The target is mRNA interferase MazF from Epsilonproteobacteria.

Target sequence: MEEVNPFDQWNKIKKSTNKKNYPLHFKEREIYYIRIGKNIGYEQNGKGDFFLRPVLILRKFNRFFFIGIPLTSQAKDDIFHYKFSFKENKESYAVLSQIRAFDANRLERKIGKMSNNDFIELKERIKELLKL

Starting antibody Fv (heavy chain H: and light chain L:, each numbered sequentially): VH: QVQLVQSGAEVKKPGSSVKVSCKASGYTSNNLYISWVRQAPGQGLEWMGRILPNFDTTNYAQKFQGRVTITADKSTSTAYMELSSLRSEDTAVYYCARNSAKTYARNFLAYWGQGTTVTVSS VL: QSVLTQPPSASGTPGQRVTISCSGSSSNIGVMNVNWYQQLPGTAPKLLIYDDKRAHRGVPDRFSGSKSGTSASLAISGLQSEDEADYYCAAGDDSLKAGVFGGGIKLTVL

Modelled complex:
Amino acid sequence: MEEVNPFDQWNKIKKSTNKKNYPLHFKEREIYYIRIGKNIGYEQNGKGDFFLRPVLILRKFNRFFFIGIPLTSQAKDDIFHYKFSFKENKESYAVLSQIRAFDANRLERKIGKMSNNDFIELKERIKELLKL
Amino acid sequence: QVQLVQSGAEVKKPGSSVKVSCKASGYTSNNLYISWVRQAPGQGLEWMGRILPNFDTTNYAQKFQGRVTITADKSTSTAYMELSSLRSEDTAVYYCARNSAKTYARNFLAYWGQGTTVTVSS
Amino acid sequence: QSVLTQPPSASGTPGQRVTISCSGSSSNIGVMNVNWYQQLPGTAPKLLIYDDKRAHRGVPDRFSGSKSGTSASLAISGLQSEDEADYYCAAGDDSLKAGVFGGGIKLTVL
Repeated sequence: MEEVNPFDQWNKIKKSTNKKNYPLHFKEREIYYIRIGKNIGYEQNGKGDFFLRPVLILRKFNRFFFIGIPLTSQAKDDIFHYKFSFKENKESYAVLSQIRAFDANRLERKIGKMSNNDFIELKERIKELLKL
Repeated sequence: QVQLVQSGAEVKKPGSSVKVSCKASGYTSNNLYISWVRQAPGQGLEWMGRILPNFDTTNYAQKFQGRVTITADKSTSTAYMELSSLRSEDTAVYYCARNSAKTYARNFLAYWGQGTTVTVSS
Repeated sequence: QSVLTQPPSASGTPGQRVTISCSGSSSNIGVMNVNWYQQLPGTAPKLLIYDDKRAHRGVPDRFSGSKSGTSASLAISGLQSEDEADYYCAAGDDSLKAGVFGGGIKLTVL
């Protein structure tokens, strides 16, 4: 029985993900499971065989590229987390310190959409966090 | 149980300034907005501004921009609202209010102070 | 003059259902959550409804909120004499980057 290093496992998935030619259509405020991968240190990691994590589409640049914010279900009350809900009776937290650019090839499937109210307030919180 | 206790009533002359304090007790968080709302006699509620203490970042209603300063002292859980260049039409009850952890929606004011009467007369 | 529009007064009799209206625009009620406040004479306002229709703790079930497009409503069923108060709708406004209130509705219980 061979032990599998999660970085090597992700490297295989990463290579196949890079070869995709027709990324999914996506829009701002949508929430997708994406192949976020196995990353470094405090950076967010994905789970399961495809290293998936929910990510909010914050800013779409074009059909290939966007800025996203990973989500967690782990409750936190600090400057780095924005609490909201997009599923009935479920709370989610946008991890503002993990804001990042992503290629659309990472998109796996849509799982919801953030409300207009939360999206507007989230952007204000990001401006405050980044001192913009 | 959250309580907001404001400083006492003030009588001011036109052209002067007033600084109202608002001390929070009970469950507090520097990641929750503190807002200031005023109400002139016989009039409705008027949103003045808010602060997020962790960032010292403020939003002011345009009507008060340049005359209002909202600050917070995180170590004492106290917010302040200072209004300068007072006029008779600034006579009002001034309220502080705070959101809860339920939502960060603007103008969600779950807890209110008792109000501070400011009278501006010569 | 308030950014959100409410009629200045309303009335009802005990046991009646009354509806209190609030009109806004696409920059406030159309995209932002609506909250409702009750103000009894001589007291600070009190939160009744938040996020359009969620009741704040301790608020009787006879108070309910709704929203359609750029308009919001507060309904009070089983009207009681202690419901005589001023009622304010409230929201954020994304154009003004501020909070906004309605002008308030004085509810009289006959």

All structures and outcomes here come from computation, and none has been measured experimentally.

## Trial 1: H:Ala105

H:Ala105→Ser, in CDR-H3, ranks higher than the start and becomes the working design. Alanine only grazes the target's helical residues Asn117 and Glu121. Serine adds a hydroxyl that hydrogen-bonds to Asn117, which probably explains the gain, as it takes little extra room.

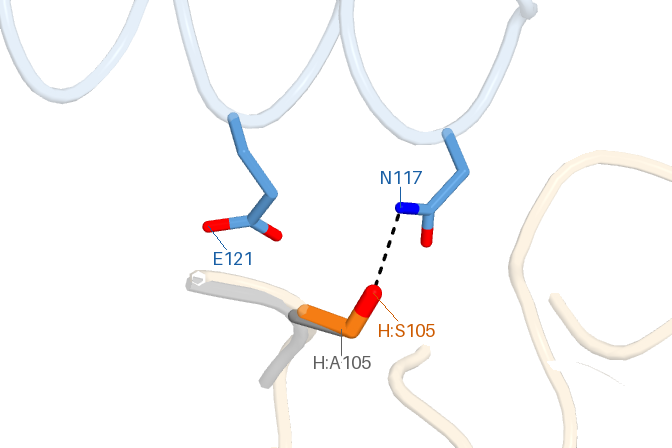
H:Ala105→Ser beside Asn117 and Glu121, with the old side chain gray, the new one orange and target residues blue. Each close-up shows one of several predicted models, with close polar atoms joined by dashes; the discussion ignores those that don't recur across predictions.

## Trial 2: H:Tyr104

H:Tyr104→Arg, also in CDR-H3, ranks far lower than the working design. Tyrosine lies against target Tyr82 and Arg125, whereas the arginine variant cannot be placed reliably. Its positive charge may be repelled by target Arg125 and nearby Lys83.

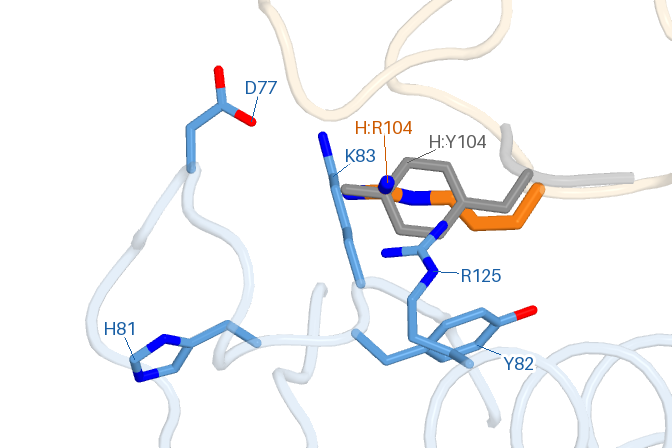
H:Tyr104→Arg with target Tyr82, Lys83 and Arg125.

## Trial 3: H:Phe55

With H:Phe55→Leu in CDR-H2, the design ranks higher, and the mutation is kept. Leucine retains the ring's contacts with target Ile79, Glu128 and Leu129, and its backbone gains a hydrogen bond to Lys131. The smaller hydrophobic side chain may let the loop settle more favorably, although target Arg125 loses a hydrogen bond with H:Asn31 and its packing with H:Tyr104.

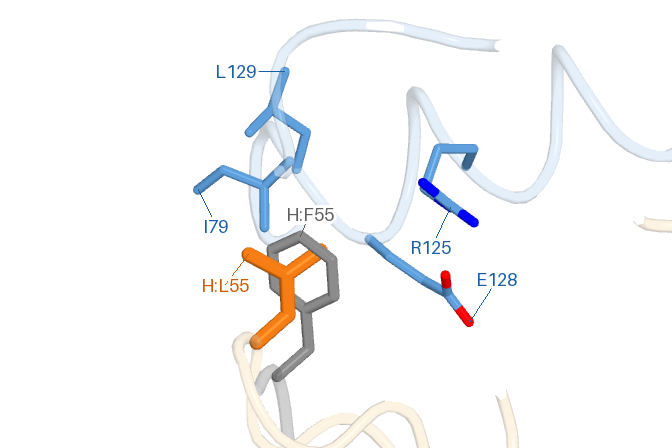
H:Phe55→Leu among target Ile79, Arg125, Glu128 and Leu129.

## Trial 4: H:Arg106

The CDR-H3 mutation H:Arg106→Tyr ranks far lower. Arginine both rests against target Glu121 and forms a salt bridge with it. Tyrosine preserves only the packing, which suggests that the charge pairing is what matters.

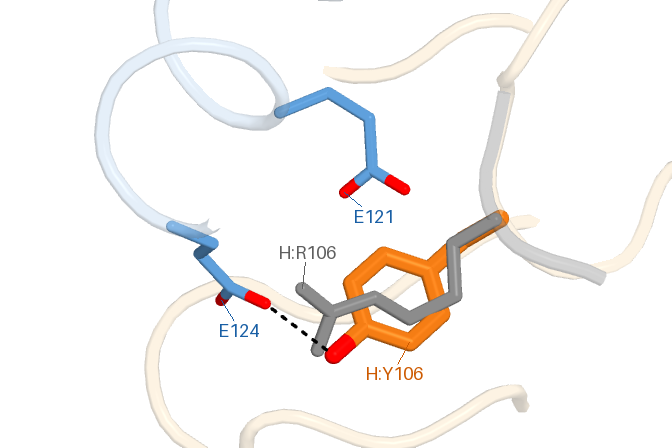
H:Arg106→Tyr near target Glu121 and Glu124.

## Trial 5: H:Arg50

In CDR-H2, H:Arg50→Gln ranks lower, so arginine stays. The salt bridge to target Glu121 disappears, and neutral glutamine finds no lasting contact in its place. H:Tyr104 regains its packing against target Arg125, apparently too little to compensate.

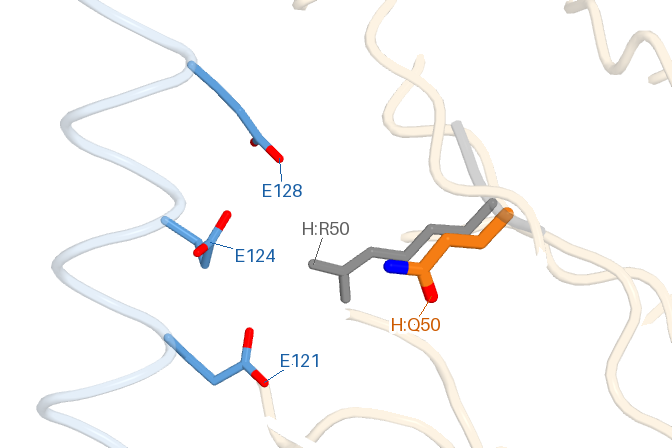
H:Arg50→Gln with target Glu121, Glu124 and Glu128.

## Trial 6: H:Tyr33

H:Tyr33→Asn, in CDR-H1, ranks far lower than the working design. Tyrosine hydrogen-bonds to target Arg125 and Glu128, while the variant has no dependable modelled position on the target. Asparagine can also form hydrogen bonds, but is probably too short to reach these partners.

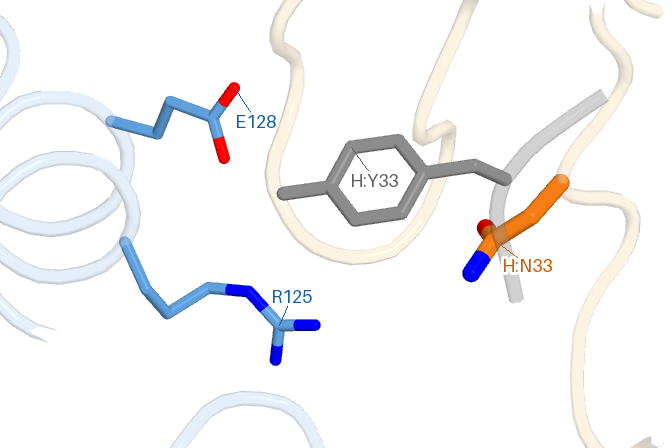
H:Tyr33→Asn overlaid on the working design's pose, with target Arg125 and Glu128.

## Trial 7: H:Tyr33

At the same position, H:Tyr33→Glu ranks far lower too. The predicted complex is too uncertain to show new contacts. Glutamate could in principle pair with target Arg125, but it lacks tyrosine's reach and may be repelled by Glu128.

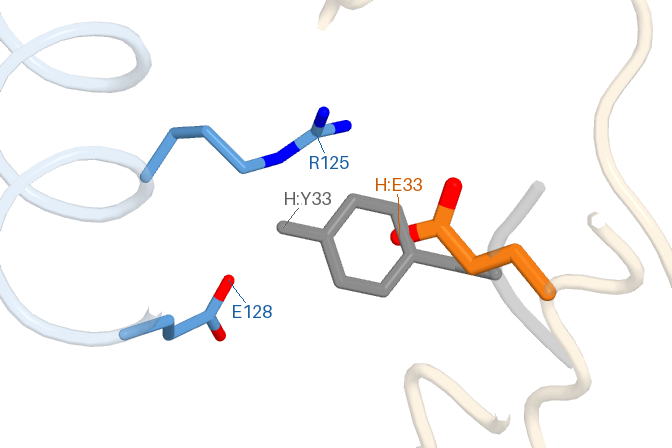
H:Tyr33→Glu laid onto the working design's pose beside target Arg125 and Glu128.

## Trial 8: L:Asp94

The variant carrying L:Asp94→Ile in CDR-L3 ranks far lower. Both side chains sit against target Ile120, so the contacts do not explain the drop. A hydrophobic neighbor on the target is no guarantee that a hydrophobic replacement helps.

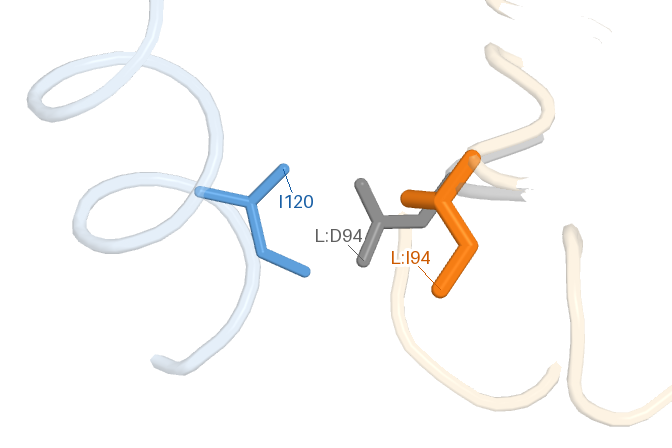
L:Asp94→Ile next to target Ile120.

## Trial 9: H:Tyr33

Back in CDR-H1, H:Tyr33→Leu ranks far lower. No convincing arrangement of the complex emerges. Leucine offers hydrophobic bulk but cannot replace tyrosine's hydrogen bonds to target Arg125 and Glu128, a likely reason for the loss.

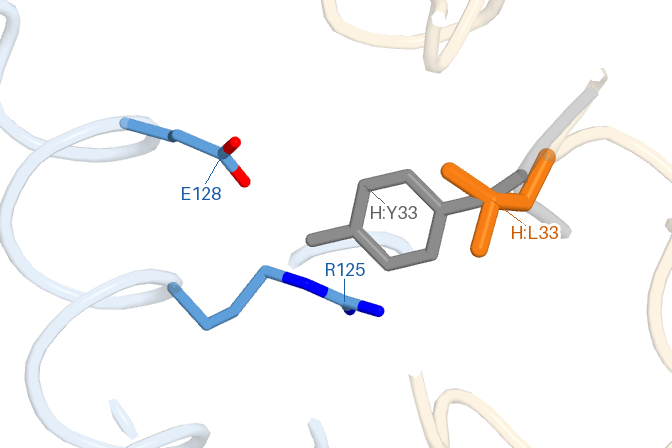
H:Tyr33→Leu superimposed on the working design's pose, with target Arg125 and Glu128.

## Trial 10: H:Tyr104

H:Tyr104→Asn in CDR-H3 ranks higher and joins H:Ser105 and H:Leu55 in the working design. Before the mutation, tyrosine leans on target Tyr82 and Lys83. Asparagine keeps the Tyr82 contact and hydrogen-bonds to the Lys83 backbone and to Arg125. A compact, neutral amide can both donate and accept hydrogen bonds, and it seems to suit these basic surroundings better than the ring or the arginine of trial 2.

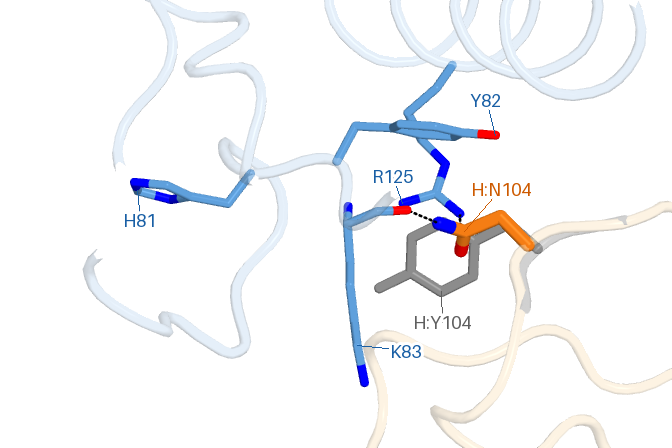
H:Tyr104→Asn among target His81, Tyr82, Lys83 and Arg125.

## Trial 11: L:Lys97

Against the updated working design, L:Lys97→Asn in CDR-L3 ranks far lower. Lysine makes a salt bridge with target Glu124, and the variant's placement is uncertain. The short, uncharged asparagine presumably cannot stand in for that pairing.

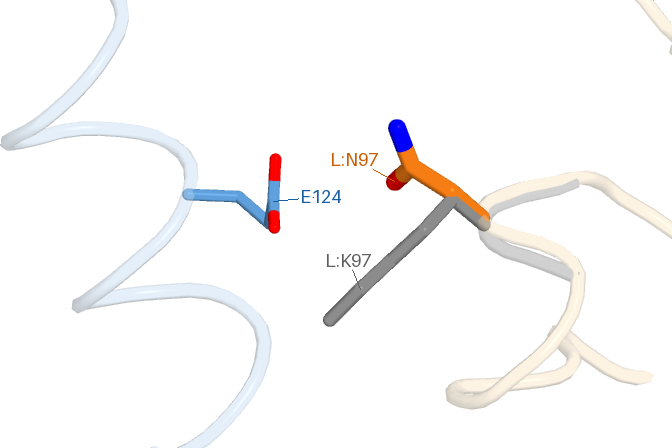
L:Lys97→Asn overlaid on the working design's pose near target Glu124.

## Trial 12: H:Leu55

H:Leu55→Asp in CDR-H2 gives a design that ranks far lower. Leucine nestles against target Ile79, Glu128 and Leu129, with a backbone hydrogen bond to Lys131, while aspartate yields no trustworthy model of the complex. A carboxylate probably fits poorly between hydrophobic side chains and another acid, where both phenylalanine and leucine are accommodated.

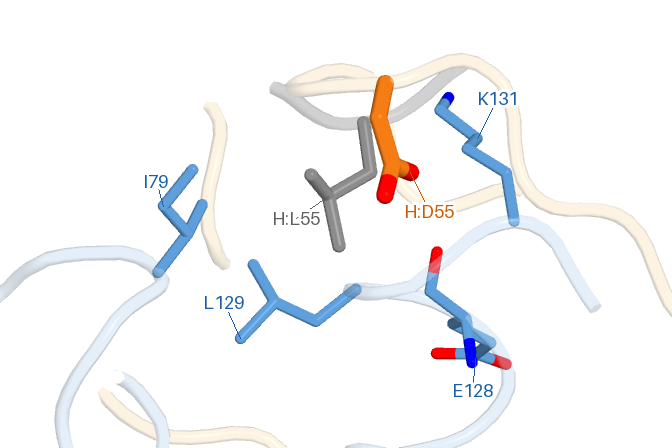
H:Leu55→Asp laid onto the working design's pose, with target Ile79, Glu128, Leu129 and Lys131.

## Trial 13: H:Tyr33

The CDR-H1 mutation H:Tyr33→Phe ranks far lower. Removing just the hydroxyl eliminates the hydrogen bonds to target Arg125 and Glu128, and the ring now only brushes Glu128. L:Met32 also loses its contact with target Glu121. Together with the asparagine, glutamate and leucine variants, this points to a need for a hydroxyl held out at tyrosine's full length.

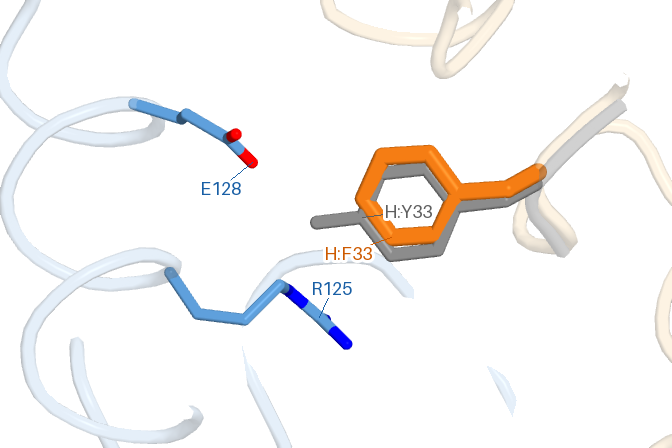
H:Tyr33→Phe beside target Arg125 and Glu128.

## Trial 14: H:Arg106

With H:Arg106→Ser in CDR-H3, the design ranks far lower. Serine hydrogen-bonds to target Glu121 through both backbone and side chain, and L:Met32 picks up a contact with target Asn117, but the salt bridge is gone. As with tyrosine in trial 4, a neutral contact seems a poor substitute for a positive charge.

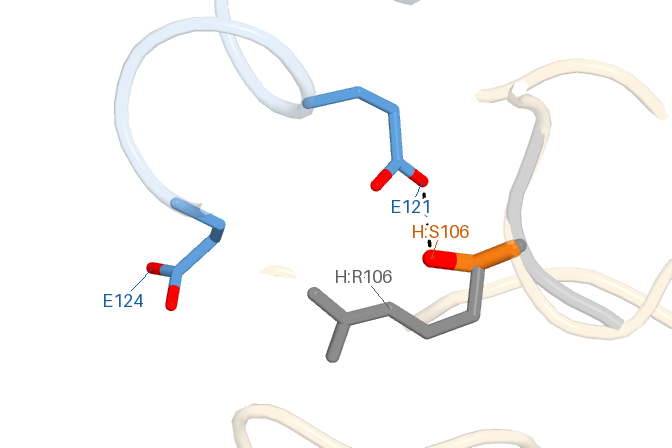
H:Arg106→Ser with target Glu121 and Glu124.

## Trial 15: H:Asn54

H:Asn54→Gly in CDR-H2 ranks about level with the working design and is not carried forward. Glycine gives up most of asparagine's contact with target Ile79. Meanwhile, H:Tyr27 replaces H:Ser29 as a hydrogen-bond partner of target Asp77, and H:Asn31 gains a hydrogen bond to target Arg125. These shifts may cancel out, or the asparagine may contribute little.

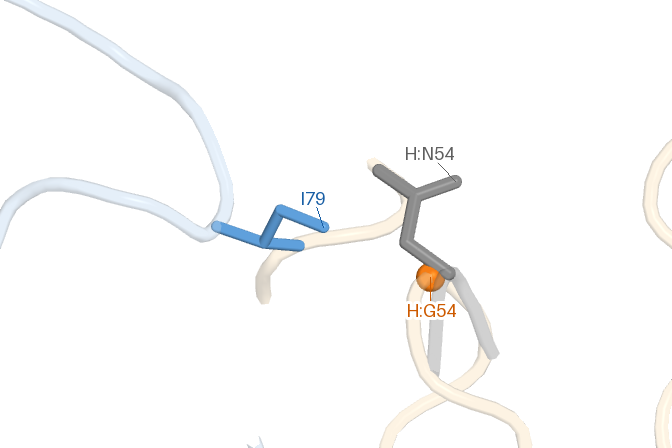
H:Asn54→Gly next to target Ile79.

## Trial 16: L:Met32

In CDR-L1, L:Met32→His ranks far lower. Methionine lies along target Ile120 and Glu121, and the histidine variant cannot be positioned with confidence. A rigid, more polar ring may follow the helix surface less well than a flexible, nonpolar chain.

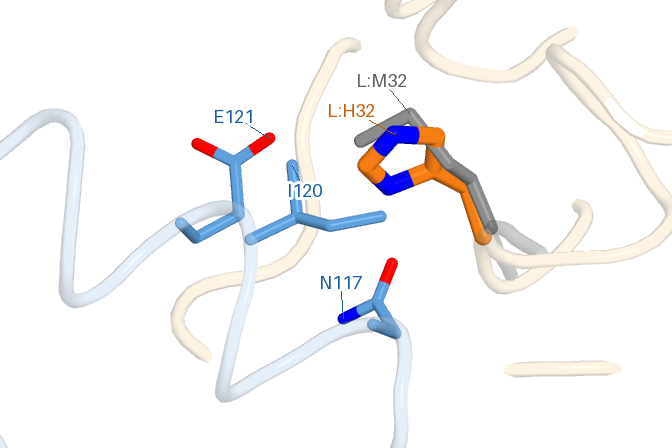
L:Met32→His superimposed on the working design's pose, with target Asn117, Ile120 and Glu121.

## The best design

The best design is that of trial 10, combining H:Phe55→Leu, H:Tyr104→Asn and H:Ala105→Ser with an unchanged light chain. It ranks far higher than the start, and its interface is predicted with moderate confidence.

Final sequence: VH: QVQLVQSGAEVKKPGSSVKVSCKASGYTSNNLYISWVRQAPGQGLEWMGRILPNLDTTNYAQKFQGRVTITADKSTSTAYMELSSLRSEDTAVYYCARNSAKTNSRNFLAYWGQGTTVTVSS VL: QSVLTQPPSASGTPGQRVTISCSGSSSNIGVMNVNWYQQLPGTAPKLLIYDDKRAHRGVPDRFSGSKSGTSASLAISGLQSEDEADYYCAAGDDSLKAGVFGGGIKLTVL

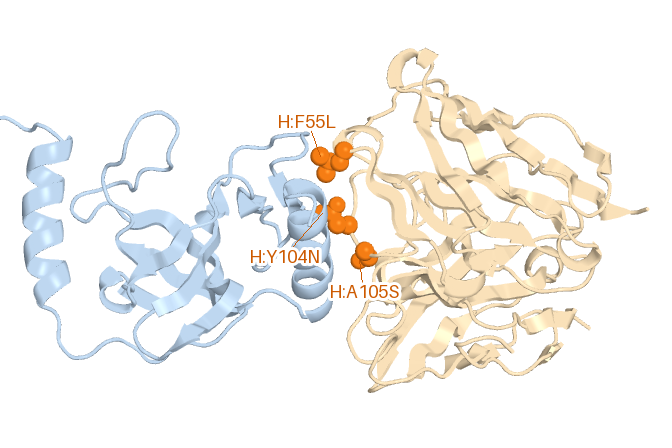
The whole final complex, with the target pale blue, the binder pale orange and the side chains of H:Leu55, H:Asn104 and H:Ser105 as orange spheres.

## What this target wants from a binder

The predictions favor long, positive side chains facing the target's acidic helical surface: H:Arg106 at Glu121, H:Arg50 at Glu121 and Glu128, and L:Lys97 at Glu124. They also favor H:Tyr33, whose hydroxyl reaches target Arg125 and Glu128 and for which no tested replacement comes close.

Nonpolar, nonaromatic side chains are preferred at H:Leu55, against target Ile79 and Leu129, and at L:Met32, against target Ile120. In CDR-H3, small neutral hydrogen-bonding residues do best at H:Asn104, between the target's Lys83 backbone and Arg125, and at H:Ser105, beside target Asn117. H:Asn54 tolerates glycine.

For predicted binding, the changes to avoid are neutralizing the salt-bridging residues, replacing H:Tyr33, and introducing a positive charge at H:104, a negative charge at H:55 or histidine at L:32. L:Asp94 is also much preferred to isoleucine, for reasons the contacts leave open.